# Mutational analysis of a minibinder against FMN-dependent NADPH-azoreductase

The surface covered by the binder on FMN-dependent NADPH-azoreductase from Bacillales comprised a largely nonpolar helical face, a strand bearing a tyrosine, and loops carrying polar, acidic and aliphatic side chains. The binder was a helical protein of 65 residues.

Target sequence: MTIKVKAVIGSTSSTSYNLKVVEFMRQRYADRLEIMPVFINALEPYSTDAENNPSEDVLDFKKEVADSDAVLFAVPEYNFSIPGQLKNAIDWMSRVDLVLNNKPTFIIGASMGALGSVRAQQHLREILSNPNLAPAILPQNEVYIGSVHEKLDEAGNITDEATVAFLDLVVDNFIKFYEKEKAAAAAN

Starting binder sequence: MSEAIRQLLRRLLQRGDYPGVYLIIRAIRSADDDGDDDDEIREILADFGETIDDVEQRYRQYLQQ

The predicted pose of the binder on its target:
């Protein structure tokens, strides 16, 4: 049985490098993970006025996350942080139905810059530590794909062997982490 | 630790990718229930004149640029 992973794509651009990395991972790890991209483009701005009357787009997004076994955040960096639209999606998940709470989760990110969205990912980890979110995040397996435009070919393959080998290690570690989280939940 | 992971660590060291070296060490240690990998990591680093603390310091400096 494969682990159903919903990959929240933090970029809304049609040419997203983070989406391309997720699609590479979907193909490469298909025997162990069922990775499905989830997009945030249609979500209206969060407001406390609207939290009890969300649109169908928000309800559908939250249902996709709720129905997953695990979540992957694929995170670009805009202005030293996560994109505003990703923060908006997180705000919707922090209210009413807390779909991320205790959800097994891991984080990757890619950028054209050298640091591979490291600042955005650090901010995201702090944001997700809020009790209204608090997914079970895979610790110490931090994926920063810098200069990503130089590491993808036209077929969507990651051409940097070290990047691929590190992704393989992190996915192996996530699967072990997921199984530990699943076993712990069953034992109580 | 698997031979593939040993070769990855050596490859990153050979090309001077110390941020990558630090990140892979953290990933290895996070999955090392018995602590057996630490000696192996230290041996590989020593072949390149490095310690875990050296690599961590290089990574912290890299983030500050």
């Amino acid at each position: 049985m494969t682990i159903k992973v919903k990959a929240v794509i933090g970029s809304t651009s049609s040419t997203s490098y983070n989406l391309k990395v997720v699609e590479f991972m979907r193909q490469r790890y298909a025997d162990r993970l069922e990775i499905m991209p989830v997009f945030i483009n249609a979500l209206e701005p969060y407001s406390t006025d609207a939290e009890n009357n969300p649109s169908e787009d928000v309800l559908d997004f939250k249902k996709e996350v709720a129905d997953s076994d695990a979540v992957l955040f694929a995170v670009p960096e805009y202005n030293f942080s996560i994109p505003g639209q990703l923060k908006n999606a997180i705000d919707w998940m922090s209210r009413v139905d807390l779909v991320l709470n205790n959800k097994p989760t891991f984080i990757i990110g890619a950028s054209m810059g050298a640091l591979g969205s490291v600042r955005a990912q650090q901010h995201l980890r702090e944001i997700l530590s809020n009790p209204n979110l608090a997914p079970a995040i895979l610790p110490q397996n931090e994926v920063y794909i810098g200069s990503v435009h130089e590491k993808l070919d036209e077929a969507g393959n990651i051409t940097d062997e070290a990047t691929v080998a590190f992704l393989d290690l992190v996915v192996d570690n996530f699967i072990k982490f997921y199984e530990k989280e699943k076993a712990a939940a069953a034992a109580n | 630790m698997s031979e593939a992971i040993r070769q990855l660590l050596r490859r990153l060291l050979q090309r001077g990718d110390y941020p990558g070296v630090y990140l892979i060490i953290r990933a290895i240690r996070s999955a090392d229930d018995d602590g057996d990998d630490d000696d192996e990591i230290r041996e590989i680093l020593a072949d390149f004149g490095e310690t875990i603390d050296d690599v961590e310091q290089r990574y912290r400096q890299y983030l500050q640029q």

All structures and effects on binding were computed, and none was measured. Each candidate was made from, and compared with, the best design up to that point, called the template.

## The helical face and the neighbouring strand

The first candidate changed binder arginine 11 to lysine and alanine 27 to glycine. Arg11 had only grazed target Glu161, whereas Ala27 had rested against target Phe166 and Leu169 and hydrogen-bonded through its backbone to Asn173. With these mutations, the binder was predicted to bind far less tightly. No reliable arrangement of the complex emerged. Glycine may have removed packing and destabilized the binder's second helix, but the two mutations were not tested separately.

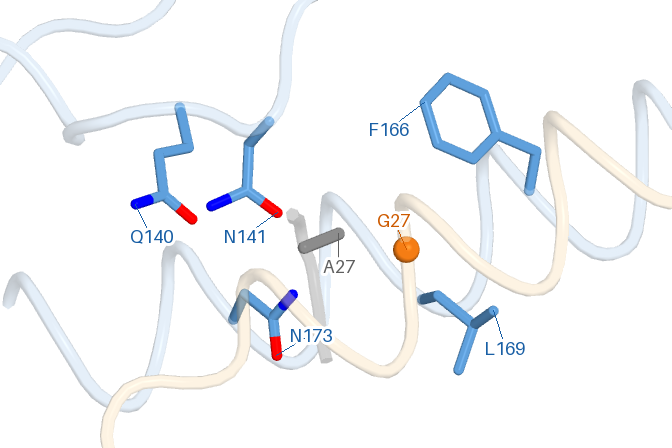
Binder alanine 27 to glycine, with the old side chain in gray, the new residue in orange, and target Gln140, Asn141, Phe166, Leu169 and Asn173 in blue. Only one of the repeated predictions is pictured each time, with dashes for its possible hydrogen bonds; the text goes by what most predictions agree on, which may be fewer bonds.

In the binder's first helix, leucine 8 to glutamine replaced a side chain that lay against target Ala162 and Ala165. The prediction classed this mutation as affinity-reducing. Gln8 still reached both alanines, suggesting a chemical mismatch: an amide gives up favorable interactions with water when buried, and methyl groups offer no hydrogen bonds in return.

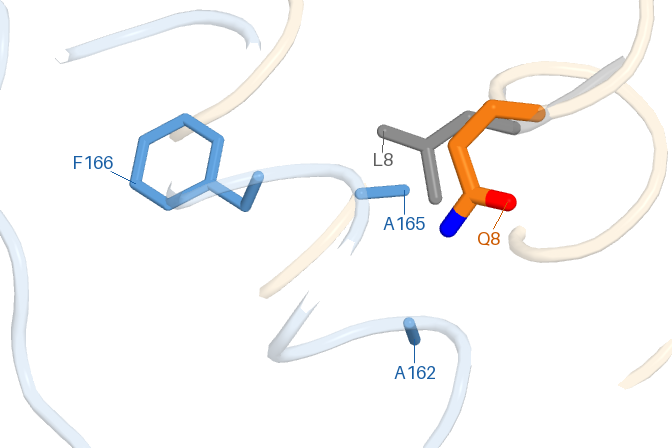
Binder leucine 8 to glutamine, beside target Ala162, Ala165 and Phe166.

The next candidate combined leucine 23 to valine and arginine 26 to isoleucine in the binder's second helix. Leu23 had contacted target Tyr144, while Arg26 had lain along target Gln140 and formed a salt bridge with Glu142. The binder's modelled hold on the target loosened sharply. The binder could not be placed with confidence, so no new contacts could be assigned. Loss of the salt bridge was a plausible cause, as was the introduction of two β-branched residues, which are less favorable in helices.

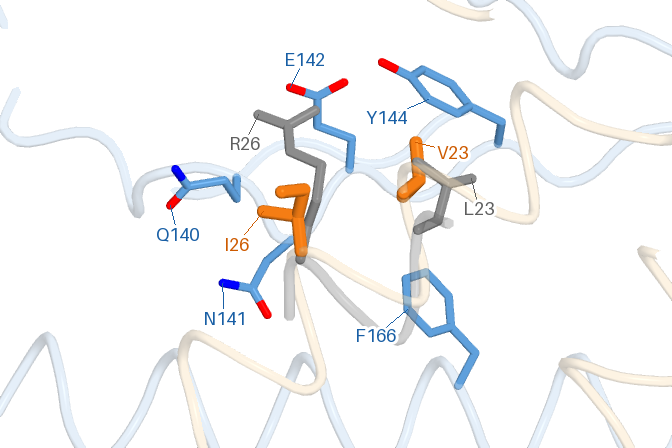
Binder leucine 23 to valine and arginine 26 to isoleucine, with target Gln140, Asn141, Glu142, Tyr144 and Phe166.

Glycine 20 to glutamine added a side chain to the same helix, at a position with no persistent target contact. Under this mutation, the computed interface became stronger, and the candidate became the template. Gln20 hydrogen-bonded to the backbone of target Tyr144. Binder Arg26 also gained a hydrogen bond to target Gln140, while binder Ile24 lost contact with target Leu169. Glutamine probably helped by spanning the gap to the strand, and may also have steadied the helix.

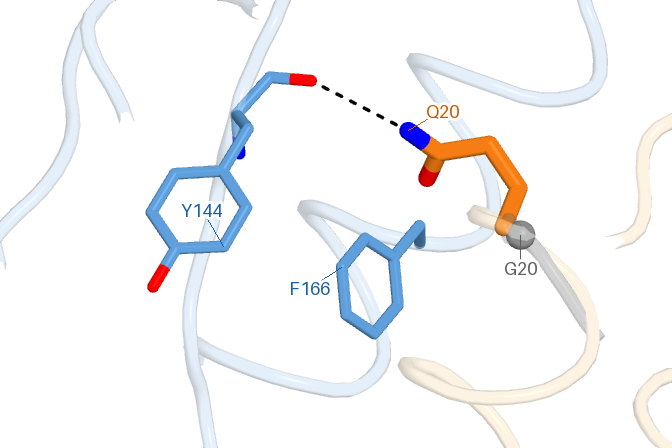
Binder glycine 20 to glutamine, near target Tyr144 and Phe166.

## The junction of loop and helix

Farther along the binder's second helix, serine 30 to tryptophan replaced a residue that touched target Gln140 and hydrogen-bonded to Asn141. With this mutation applied, predicted binding was enhanced, and Trp30 joined Gln20 in the template. The indole lay against Leu138, Pro139 and Gln140 of a target loop and Asn173, Lys176 and Phe177 of a target helix. Burial of this broad surface apparently outweighed the loss of the serine's hydrogen bond and of contacts elsewhere, including a salt bridge between binder Arg11 and target Glu161.

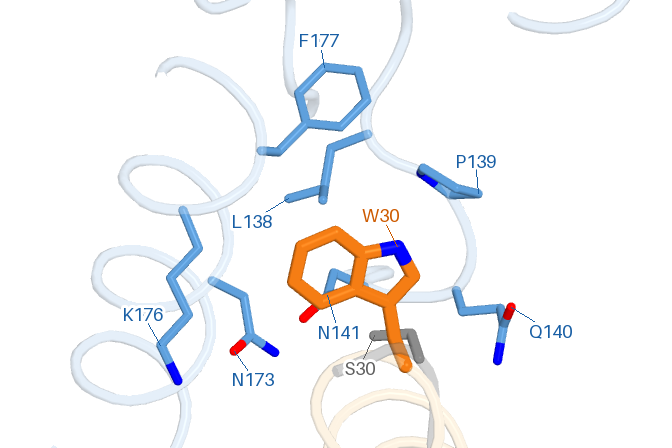
Binder serine 30 to tryptophan, among target Leu138, Pro139, Gln140, Asn141, Asn173, Lys176 and Phe177.

## The aromatic patch and the outer loops

Binder leucine 23 to alanine shortened a side chain that now contacted both Tyr144 and Phe166 of the target. According to the prediction, this candidate bound worse than the template. Ala23 still touched both rings, and binder Tyr59 gained a hydrogen bond to target Tyr144, but the backbone bond from binder Arg26 to target Gln140 disappeared. In these surroundings, a methyl group probably filled the space less well than leucine.

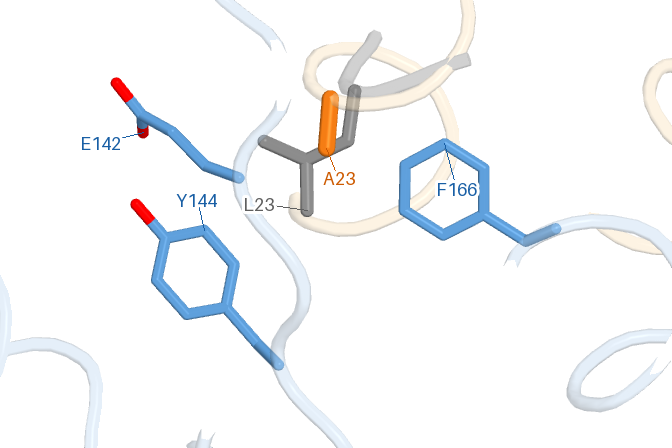
Binder leucine 23 to alanine, with target Glu142, Tyr144 and Phe166.

In the binder's fourth helix, tyrosine 62 to valine removed a ring that rested on target Leu115 and hydrogen-bonded to the backbone of Ala114 and Leu115. In the model, the binder appeared to bind about as tightly, and the template was retained. Val62 only brushed target Leu115, which suggested that the tyrosine's contacts contributed little net benefit in this template.

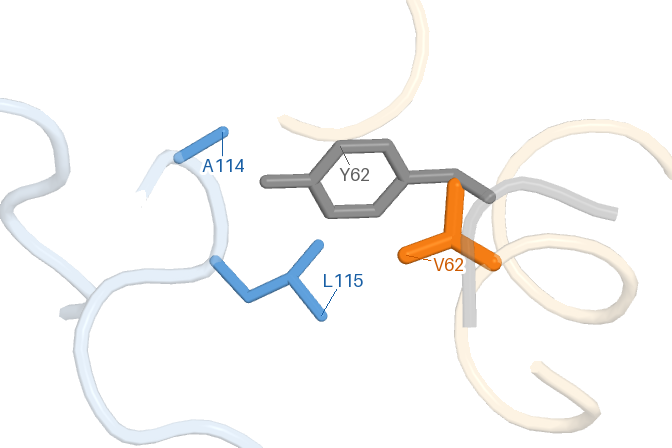
Binder tyrosine 62 to valine, beside target Ala114 and Leu115.

Arginine 15 to glutamate reversed a charge in the binder's first helix that had been paired with target Asp160. The mutation was computed to be affinity-reducing. Glu15 made no lasting target contact, and hydrogen bonds from binder Gln20 to target Tyr144 and from binder Arg26 to target Gln140 were also lost. Replacing a salt bridge with likely repulsion may have shifted the binder's seating.

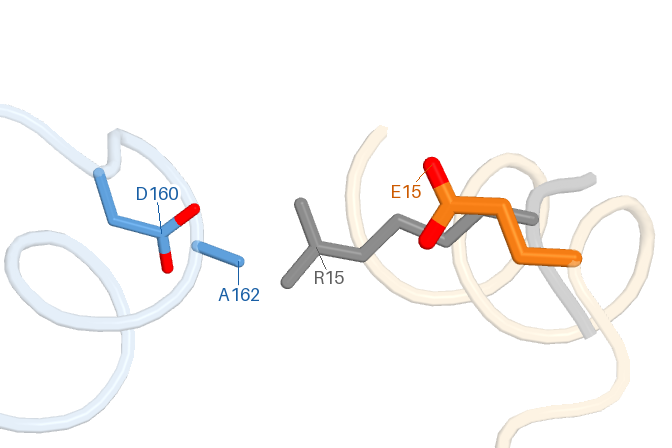
Binder arginine 15 to glutamate, near target Asp160 and Ala162.

Binder tyrosine 62 to leucine again replaced the residue that engaged target Ala114 and Leu115. The predicted hold on the target was essentially unchanged, and the mutation was not carried forward. Leu62 stayed against target Leu115 without the hydrogen bonds, while binder Tyr59 gained a bond to target Glu142 and binder Leu63 left target Val118. As with valine, the hydroxyl of Tyr62 seemed dispensable in this template.

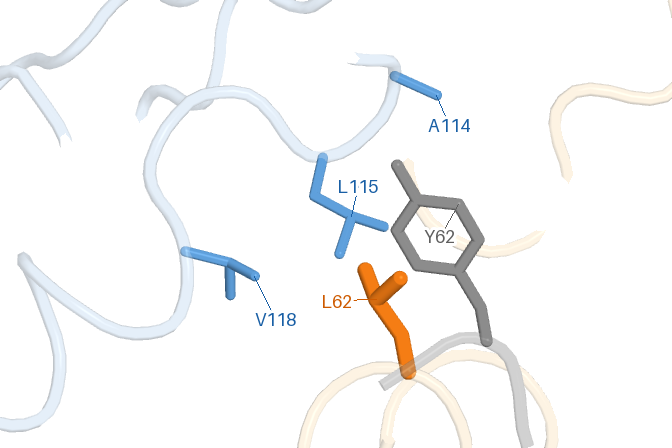
Binder tyrosine 62 to leucine, with target Ala114, Leu115 and Val118.

Another candidate paired binder leucine 23 to alanine with tyrosine 62 to valine, shrinking the residue on target Tyr144 and Phe166 and the one on target Ala114 and Leu115. Under these mutations, the modelled interface became weaker. Ala23 touched target Glu142 as well as both rings, and Val62 contacted target Leu115 and made a backbone hydrogen bond to Arg119. Binder Arg26 again lost its backbone bond to target Gln140. The single mutations pointed to Ala23 as the likelier cause of the decline.

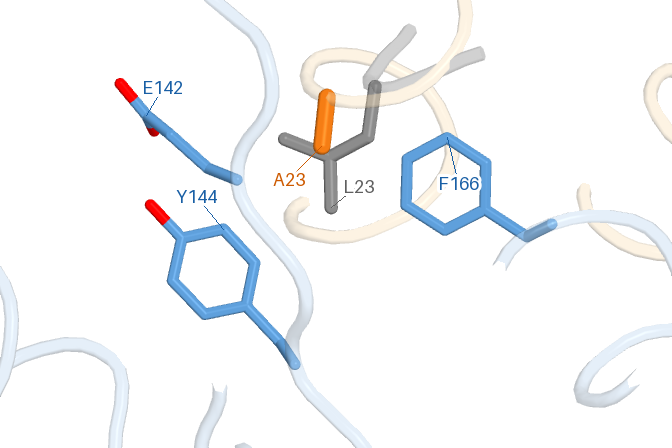
Binder leucine 23 to alanine in the double mutant, with target Glu142, Tyr144 and Phe166.

Binder leucine 23 to alanine was then combined with isoleucine 24 to valine. Leu23 had contacted target Tyr144 and Phe166, and Ile24 had contacted target Phe166 and Leu169. With both applied, binding was predicted to be enhanced, and Ala23 and Val24 entered the template. Both residues lay against target Phe166. Elsewhere, binder Arg11 regained its salt bridge to target Glu161, binder Tyr59 hydrogen-bonded to target Glu142, and binder Tyr62 reached target Tyr144 while losing its bond to Ala114.

Because Ala23 alone had been unfavorable, trimming both neighbours may have let the helices settle differently. Val24 was never tested alone, however, so its own contribution remained unknown.

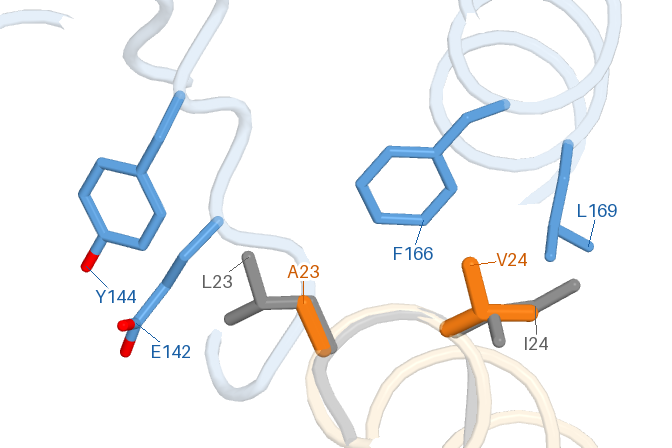
Binder leucine 23 to alanine and isoleucine 24 to valine, with target Glu142, Tyr144, Phe166 and Leu169.

## Target Glu142 and the binder's fourth helix

Binder arginine 26 to asparagine was introduced with isoleucine 28 to valine. Arg26 had engaged target Gln140 and formed the salt bridge with Glu142, whereas Ile28 had made only marginal contact with target Leu169. According to the prediction, this candidate bound far worse than the template. Asn26 preserved the contacts with target Gln140 and Val28 remained peripheral, but target Glu142 lost both the salt bridge and its hydrogen bond from binder Tyr59. The missing charge was the likeliest explanation, consistent with the earlier candidate containing Ile26, although neither isolated this position.

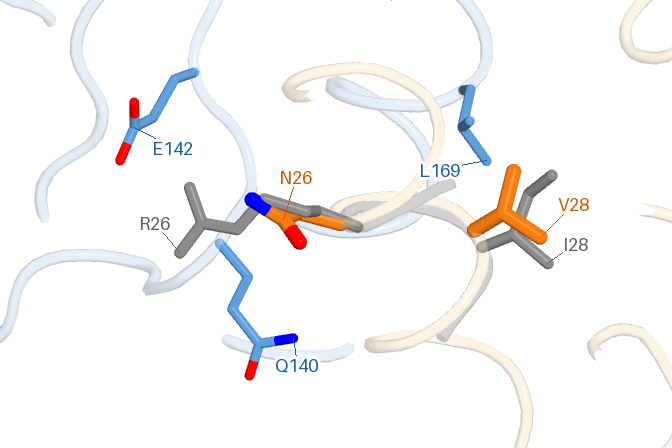
Binder arginine 26 to asparagine and isoleucine 28 to valine, with target Gln140, Glu142 and Leu169.

Binder tyrosine 62 to valine was repeated in the current template, where the ring contacted target Leu115, Val118 and Tyr144 and hydrogen-bonded to the Leu115 backbone. In the model, the binder appeared to bind less tightly. Val62 retained only target Leu115, and binder Gln65 lost its contacts with target Leu115 and Arg119. A previously neutral mutation had thus become costly, probably because the tyrosine had acquired a broader packing role.

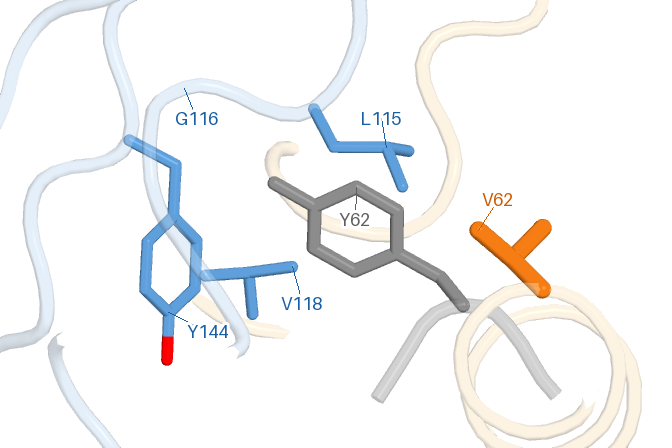
Binder tyrosine 62 to valine, with target Leu115, Gly116, Val118 and Tyr144.

Binder tyrosine 59 to phenylalanine removed the hydroxyl that hydrogen-bonded to target Glu142. The prediction marked this mutation as affinity-reducing. Phe59 lay against target Val118 and Tyr144 instead, while binder Tyr62 lost its contact with target Val118 and its hydrogen bond to Leu115. The new nonpolar contacts apparently did not compensate for these losses.

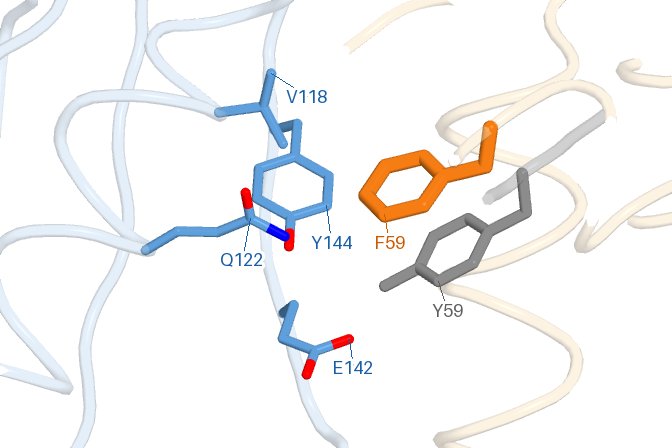
Binder tyrosine 59 to phenylalanine, among target Val118, Gln122, Glu142 and Tyr144.

Glutamine 57 to arginine altered a position in the binder's fourth helix that had no consistent contact with the target. The computed hold on the target was about the same, and the template was retained. Arg57 also found no stable partner on the target, which probably explained why the added charge made little difference.

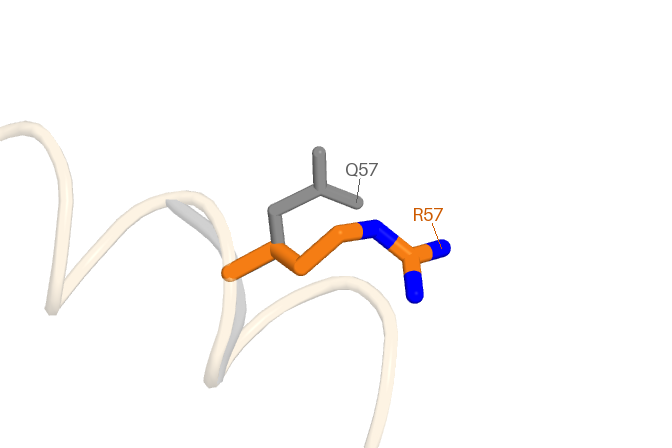
Binder glutamine 57 to arginine, with no target residue near enough to be drawn.

## The interface as a whole

The best design carried glycine 20 to glutamine, leucine 23 to alanine, isoleucine 24 to valine and serine 30 to tryptophan. It was predicted to bind far better than the starting design, and its interface was modelled with confidence.

Final binder sequence: MSEAIRQLLRRLLQRGDYPQVYAVIRAIRWADDDGDDDDEIREILADFGETIDDVEQRYRQYLQQ

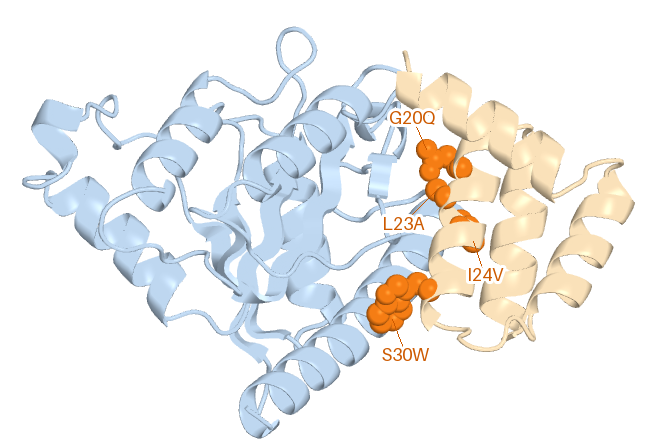
The final complex, with the target in pale blue, the binder in pale orange, and the side chains that differ from the start as orange spheres.

The predictions favored a large aromatic side chain at binder position 30, between the target's loop and helix, and glutamine at position 20 to reach the backbone of target Tyr144. They also favored complementary partners for the target's acidic residues: binder Arg15 for Asp160, and binder Tyr59 and probably Arg26 for Glu142. The target's helical face suited nonpolar residues, namely binder Leu8, Ala27 and the compact pair Ala23 and Val24. With that pair present, tyrosine was preferred to valine at binder position 62.

The binder changes to avoid, on these predictions, were a polar amide at position 8, a negative charge at 15, loss of the hydroxyl at 59, and alanine at 23 while Ile24 remained. Glycine at 27 and uncharged replacements for Arg26 accompanied the largest predicted losses, although each was seen only alongside a second mutation.